# Swapping residues in a nanobody against an S4 domain protein

The target is an RNA-binding S4 domain-containing protein from Synechococcales, possibly just one domain of it.

Target sequence: MAVRFELRPVAELALPAPRPQRDLHTVEASQRLDAVASAGFGLSRNRMATLIREGAVRINWKVVTSPSRELAVGERVQLEGRGELRVEGVSETKRGCWRIHLIRS

Starting nanobody: QVQLVESGGSLVQPGGSLRLSCAASGRTSSIYYMGWFRQAPGKEREFVAAISLSDGFTNYADSAKGRFTLSRDNTKNTVYLQMNSLKPDDTAVYYCAALASSVMDTSAEEYNYWGQGTQVTVSS

Co-folded model of the target and the binder:
Amino acid sequence: MAVRFELRPVAELALPAPRPQRDLHTVEASQRLDAVASAGFGLSRNRMATLIREGAVRINWKVVTSPSRELAVGERVQLEGRGELRVEGVSETKRGCWRIHLIRS
Amino acid sequence: QVQLVESGGSLVQPGGSLRLSCAASGRTSSIYYMGWFRQAPGKEREFVAAISLSDGFTNYADSAKGRFTLSRDNTKNTVYLQMNSLKPDDTAVYYCAALASSVMDTSAEEYNYWGQGTQVTVSS
Repeated sequence: MAVRFELRPVAELALPAPRPQRDLHTVEASQRLDAVASAGFGLSRNRMATLIREGAVRINWKVVTSPSRELAVGERVQLEGRGELRVEGVSETKRGCWRIHLIRS
Repeated sequence: QVQLVESGGSLVQPGGSLRLSCAASGRTSSIYYMGWFRQAPGKEREFVAAISLSDGFTNYADSAKGRFTLSRDNTKNTVYLQMNSLKPDDTAVYYCAALASSVMDTSAEEYNYWGQGTQVTVSS
């Protein structure tokens, strides 16, 4: 079996292997942190809000304690012990809800 | 409580086309998405495509975009995967899958119901 690979600059070889990623799509009434993160991490909304208020959640590596903080495309949500969500896309549905594309790693 | 039955797998030449079908029966009102995964020999099962049974929203793996089209038939709880421009790399067992979560997911571990699979072979 031939192994195919391409040699890259040393800096790329020093990078840690990417975490496995998966795509998620969810429809939410708003882009609130608690709604989006609960869908993305598979937690109840009440549990997610508690974790946010307790300081376990970061947006772009800064602690956020407001469950109502609205997320934007390109933001990354970190939850201690559960990994990261990246907001990849947001579009409005016909009923005024939001379809949110998340990358979970 | 949900049964999935695939059909349509066959041997085709490179550049050819196939249409796979998957019929769902049982408690189908609990399903939000239906879709397809595939597994080539020696590889892990990988996501191909999924479609929302409520509004027809579709998501495709990069390997399927532009060549495969996923559609549904509301009256029969059936989805179809139209595969065009087939390549030898598309050779795999194709599995129909159904998801009982409103959050669409590309991870096979999250899917609740699976068919037995249908073989697609692309070879000259």

The site centres on the target's strand R22 to T26, with Q21 in the preceding loop, R99 on another strand and A39 on a helix. Numbering is sequential along each chain and follows no antibody scheme.

The binder's CDR3, from V103 to E110, lies along that strand, with backbone hydrogen bonds from M104 to target H25 and from T106 to target D23. In CDR2, D55 pairs with target R99, while F57 and N59 rest against H25.

Every structure and binding effect here is computed, not measured. Each step swaps binder residues in the parent, the best design so far.

## Step 1: D55E and S102T

As far as predicted binding goes, D55E with S102T is very detrimental. The longer acid at 55 pairs with target R95 instead of R99, while T102 only grazes H25, as serine did. This suggests that the acid's reach matters as well as its charge.

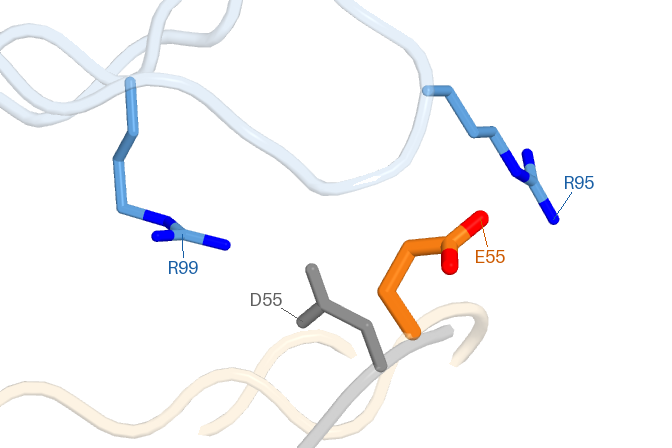
D55E near target R95 and R99, with the old side chain gray, the new one orange and target residues blue. Only one of the repeated predictions is pictured each time, with dashes for its possible hydrogen bonds; the text counts only contacts that most of the models share.

## Step 2: D55Y and S102L

With D55Y and S102L in place, predicted binding falls sharply. The variant cannot be placed reliably, so its contacts are unknown. Tyrosine lacks the charge that paired D55 with target R99, a plausible cost.

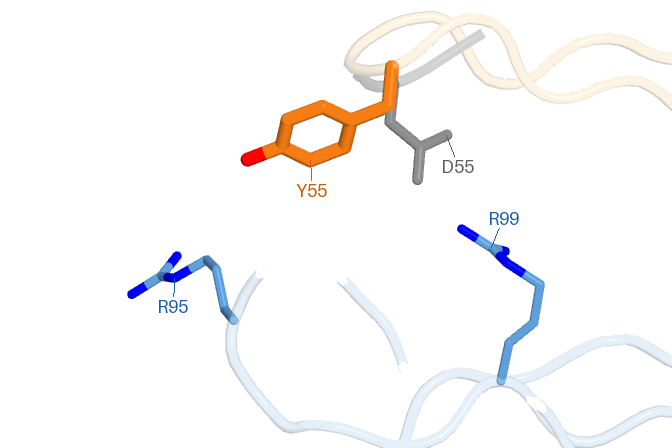
D55Y near target R95 and R99, with the variant laid onto the earlier pose.

## Step 3: S102K and T106D

Following S102K and T106D, the binder is predicted to bind more strongly. K102 still only brushes target H25. D106 keeps threonine's hydrogen bonds to the backbone of target D23, despite their like charges, and binder N59 gains a hydrogen bond to D23. Either swap could be responsible, and the variant becomes the parent.

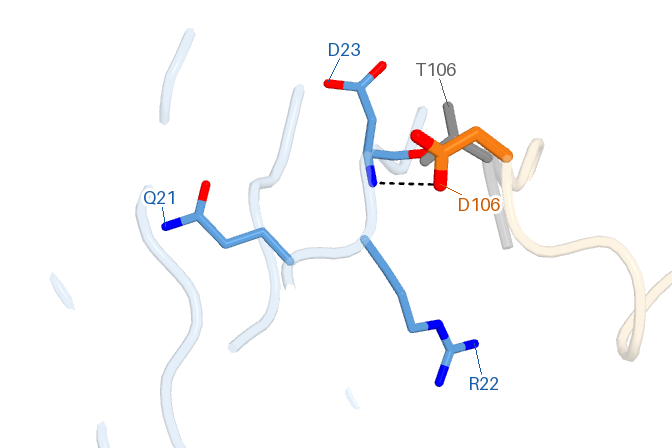
T106D beside target Q21, R22 and D23.

## Step 4: F57D and V103S

So, the F57D and V103S variant versus the parent: the variant is predicted to bind far weaker. No trustworthy pose emerges. F57 lay against target H25 and R99, and V103 against L24, T26 and A39. Small polar replacements probably cannot cover these surfaces.

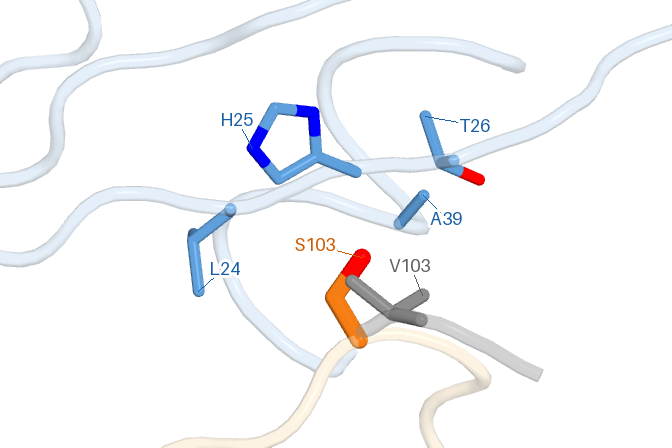
V103S among target L24, H25, T26 and A39.

## Step 5: S52D and E110Q

If the binder is given S52D and E110Q, it is predicted to bind better. S52 had no lasting contact, whereas D52 joins D55 in salt-bridging target R99. Q110 gives up the salt bridge to target R22 but stays against it. The added ion pair may outweigh the lost one, and both swaps carry forward.

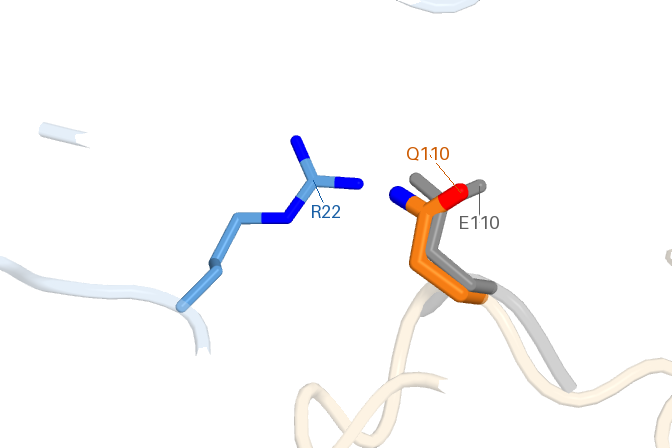
E110Q beside target R22.

## Step 6: M104E and D106Q

For predicted binding, M104E with D106Q is highly detrimental. E104 keeps the backbone bond to target H25 but loses methionine's packing there. Q106 loses the hydrogen bonds to target D23 and hardly reaches it. Binder N59, V103 and Q110 also shed contacts, suggesting a wider loosening.

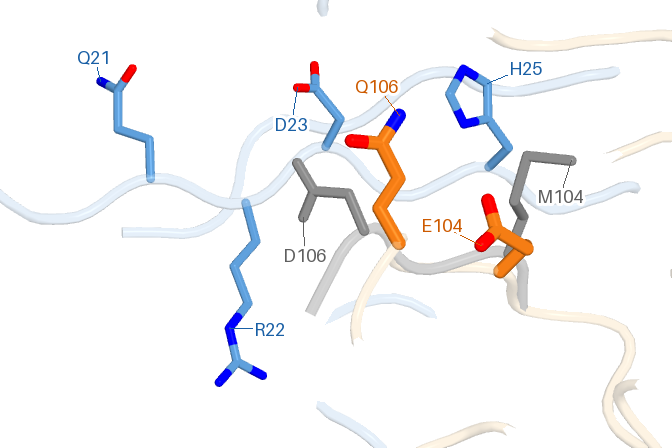
D106Q and M104E with target Q21, R22, D23 and H25.

## Step 7: Y33H and M104F

With Y33H and M104F in place, computed binding falls. H33 loses tyrosine's faint touch on target H25. F104 spreads over D23, L24 and H25, but binder F57 leaves H25, V103 leaves L24, and N59 moves its hydrogen bond from D23 to H25. The ring may be crowding its neighbours.

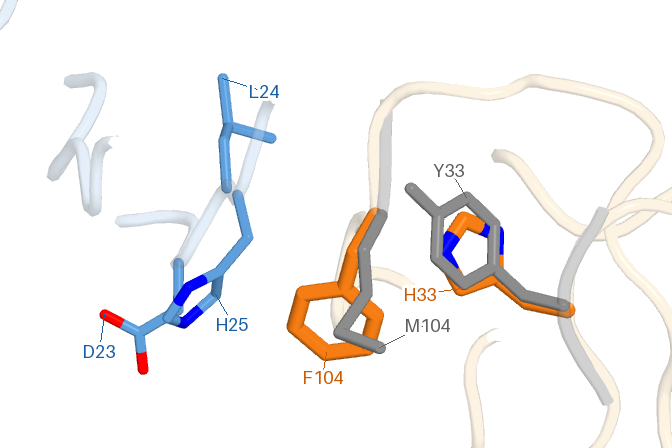
M104F and Y33H with target D23, L24 and H25.

## Step 8: Y33N and V103L

Following Y33N and V103L, the binder is expected to bind more weakly. N33 makes no stable contact. L103 still meets target L24 and T26 but misses A39, so the compact, branched valine may fit better between strand and helix.

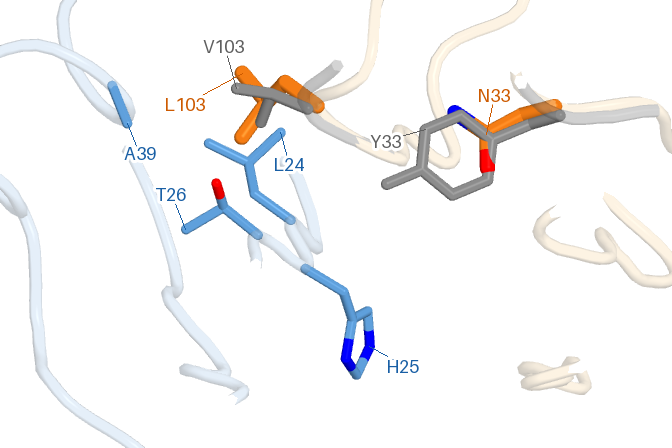
V103L and Y33N with target L24, H25, T26 and A39.

## Step 9: D52L and Q110F

Set against the parent, the D52L and Q110F variant is predicted to bind much weaker. Its position on the target is unresolved. Leucine cannot replace the salt bridge to target R99, and phenylalanine puts a bulky ring where glutamine met R22. Either could hurt.

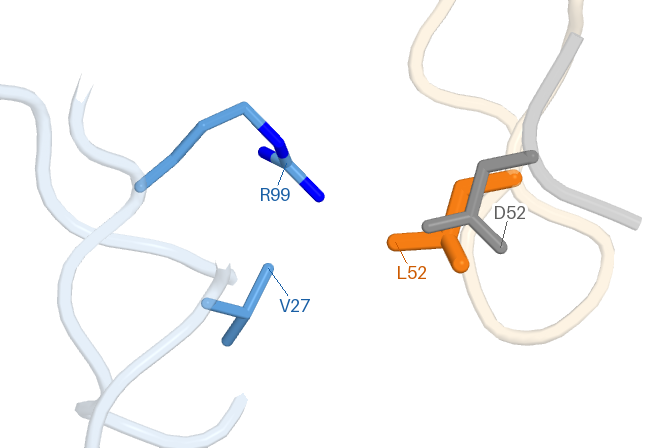
D52L near target V27 and R99.

## Step 10: K102G and D106Y

Given K102G and D106Y, the binder is expected to bind far worse. The model finds no dependable pose. K102 had little contact to lose, though glycine may slacken the loop, and tyrosine is probably too large to mimic aspartate's bonding to the backbone of target D23.

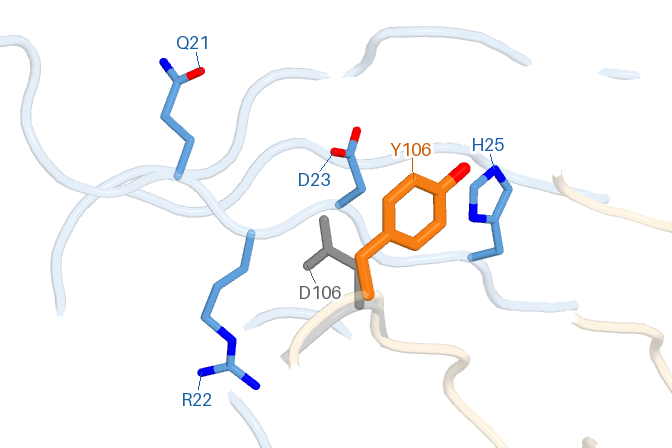
D106Y with target Q21, R22, D23 and H25.

## Step 11: F57W and S107R

As far as modelled binding goes, F57W with S107R is strongly detrimental. W57 still covers target H25 and R99, but R107 brings positive charge up against R22. Binder D106 loses its main-chain bond to D23, and N59 loses its contacts with D23 and H25. A new salt bridge from K102 to target E28 apparently does not compensate.

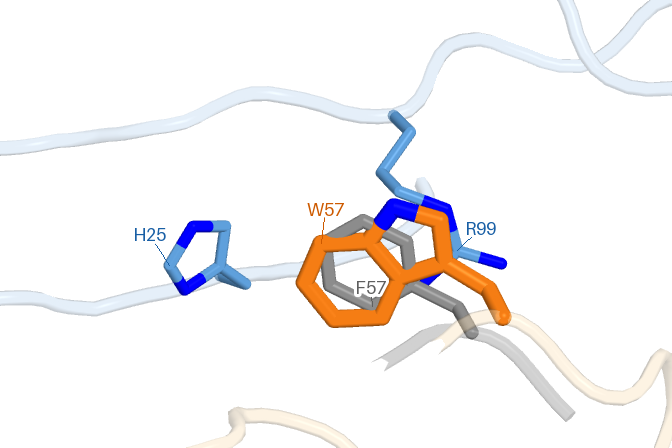
F57W beside target H25 and R99.

## Step 12: M104Q and D106R

With M104Q and D106R in place, predicted binding drops steeply, although the new contacts look attractive. Q104 adds a hydrogen bond to target H25, and R106 forms a salt bridge with D23. However, the side-chain bond from 106 to the D23 backbone disappears, as do binder N59's bond to D23 and Q110's contact with R22. Local fit may count for more than opposite charges.

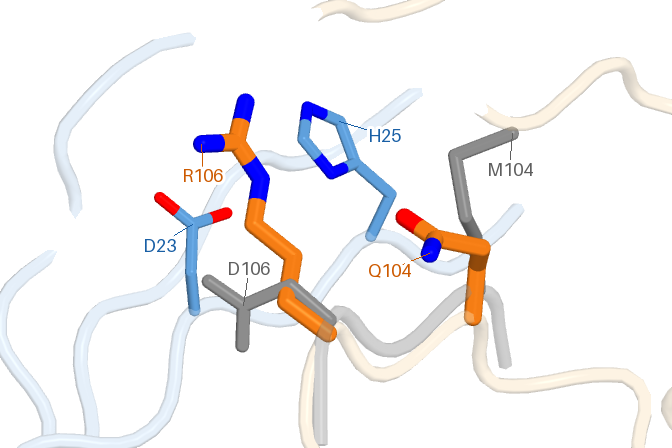
D106R and M104Q with target D23 and H25, with the old binder laid onto the new pose.

## Step 13: Y32N and Y33H

Following Y32N and Y33H, the binder is predicted to bind more strongly. Neither new CDR1 residue holds a contact with the target, and Y33's light touch on H25 is gone, so the contacts do not explain the gain. Y33H also appeared in step 7, which points to M104F as the likelier problem there. This variant becomes the parent, and its D106 also rests against target R22.

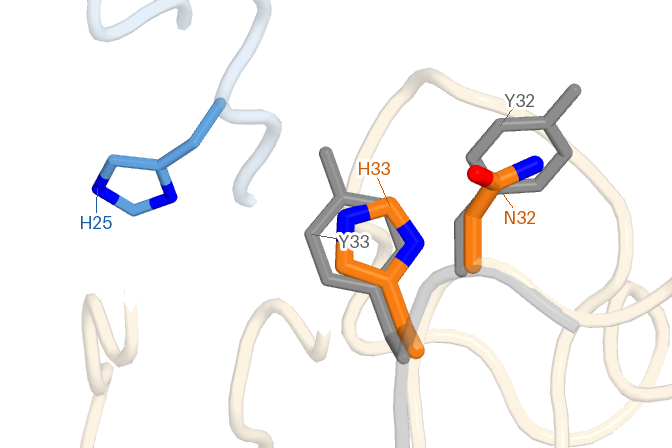
Y33H and Y32N near target H25.

## Step 14: F57M and D106L

So, F57M with D106L versus the parent: the variant is expected to bind far weaker. M57 keeps target R99 but loses H25. L106 touches D23 and H25, yet its side chain cannot hydrogen-bond to the D23 backbone. Binder M104 also stops packing against H25, and S107 leaves R22.

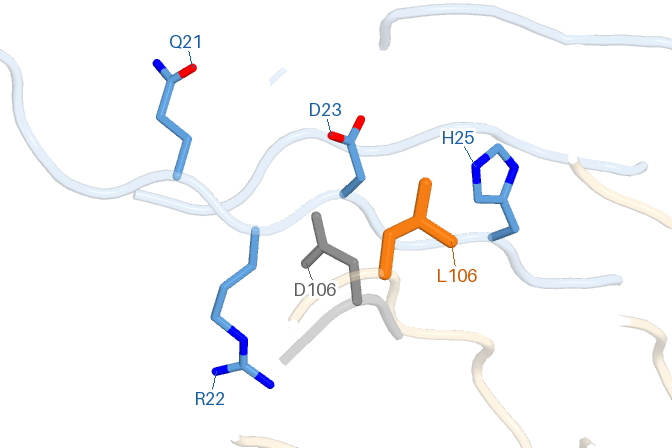
D106L with target Q21, R22, D23 and H25.

## Step 15: D52S and D106T

If the binder is given D52S and D106T, both starting residues, it is predicted to bind worse. S52 loses the salt bridge to target R99. T106 keeps the hydrogen bonds to D23 but no longer contacts R22. At least one of the two aspartates seems to contribute.

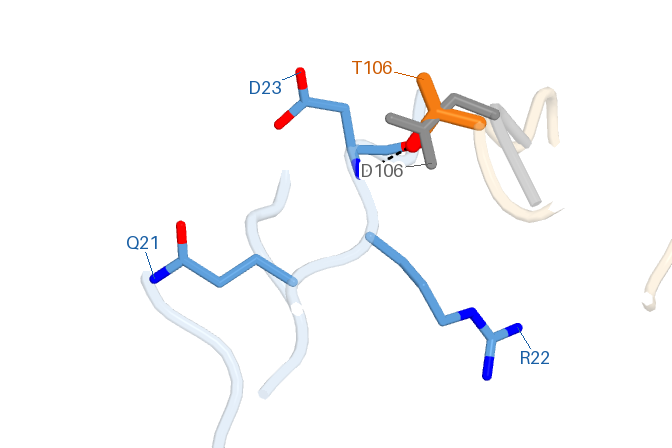
D106T beside target Q21, R22 and D23.

## Step 16: F57L and S107Q

In terms of predicted binding, F57L with S107Q is very detrimental. Q107 lies against target R22 as serine did, while L57 holds R99 but loses H25. As with methionine, a side chain without a flat ring seems unable to span both.

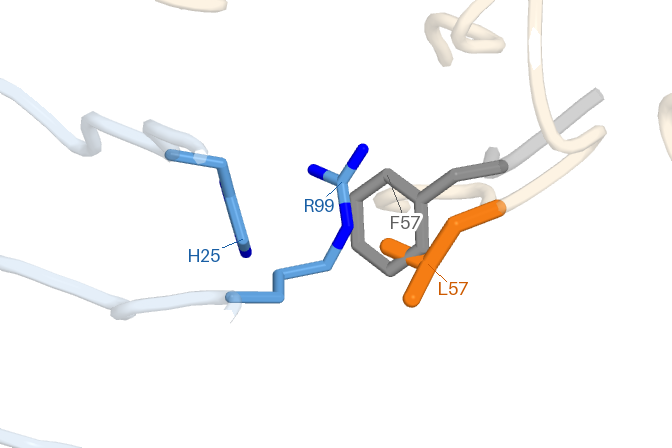
F57L beside target H25 and R99.

## Step 17: F57Y and D106I

With F57Y and D106I in place, computed binding falls a long way. Y57 also loses target H25, so a ring alone is not enough. I106 keeps the main-chain bond to D23 but loses the side-chain one, and both it and binder S107 leave R22. New hydrogen bonds from N59 to H25 and Q110 to R22 do not make up the difference.

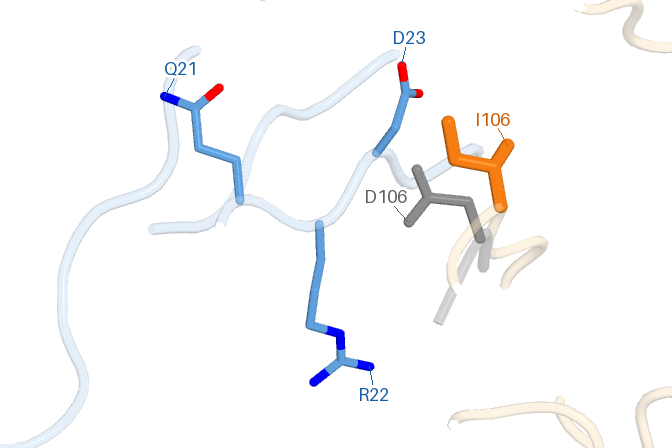
D106I beside target Q21, R22 and D23.

## Step 18: F57A and V103S

Following F57A and V103S, the binder is predicted to bind much more weakly. As in step 4, it has no reliable pose. Since alanine is uncharged, the common thread appears to be lost hydrophobic bulk at 57, 103 or both.

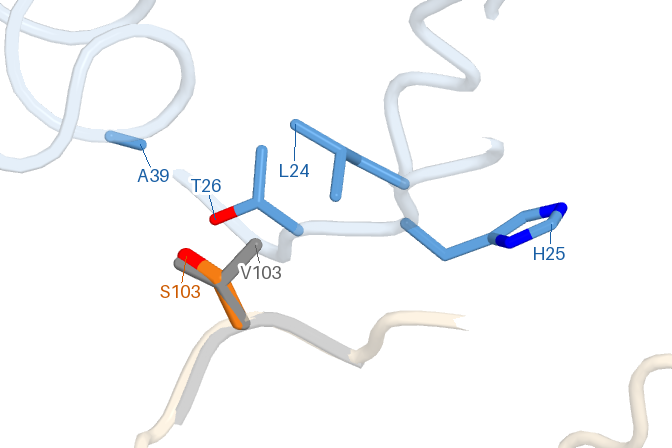
V103S with target L24, H25, T26 and A39, with the variant laid onto the earlier pose.

## Step 19: D52G and D55T

Compared with the parent, the D52G and D55T variant is predicted to bind far weaker. Both salt bridges to target R99 vanish. Binder F57 shifts from H25 toward V27 and T93, and the backbone of T58 bonds to R99. The acids probably help hold CDR2 in position.

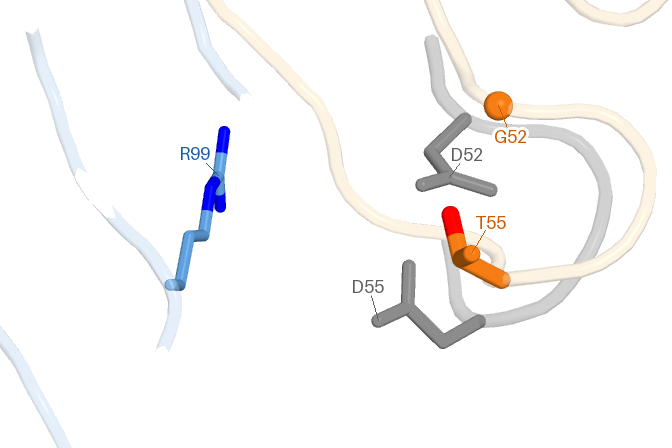
D52G and D55T near target R99.

## The final design and what the target wants

The best design is the step 13 variant, carrying Y32N, Y33H, S52D, S102K, T106D and E110Q. It is predicted to bind far better than the start, with a confidently modelled interface.

Final sequence: QVQLVESGGSLVQPGGSLRLSCAASGRTSSINHMGWFRQAPGKEREFVAAIDLSDGFTNYADSAKGRFTLSRDNTKNTVYLQMNSLKPDDTAVYYCAALASKVMDDSAEQYNYWGQGTQVTVSS

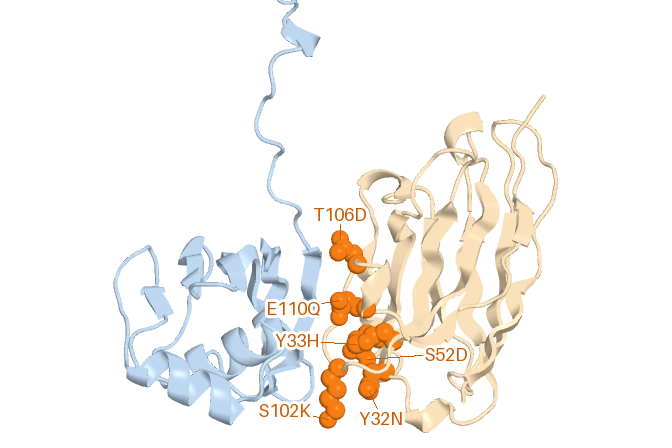
The whole final complex, with the target pale blue, the binder pale orange and side chains that differ from the start as orange spheres.

Because swaps came in pairs, preferences at single positions are inferences. In CDR2, the predictions favor short acids at 52 and 55 facing target R99, and phenylalanine at 57 spanning H25 and R99, with N59 beside H25.

In CDR3, they favor valine at 103 against target L24, T26 and A39, and methionine at 104 against H25, with the backbones of 104 and 106 bonded to the target strand. Position 106 appears to need a short polar side chain that bonds to the D23 backbone, as aspartate and threonine do. Around target R22, the favored arrangement is a salt bridge from D105, which was never varied, with small S107 and neutral Q110 alongside.

The predictions argue against removing or lengthening the acids at R99, replacing F57, changing the size of V103, or putting arginine at 107 next to R22. They also disfavor long or hydrophobic residues at 106, even one that offers D23 a salt bridge.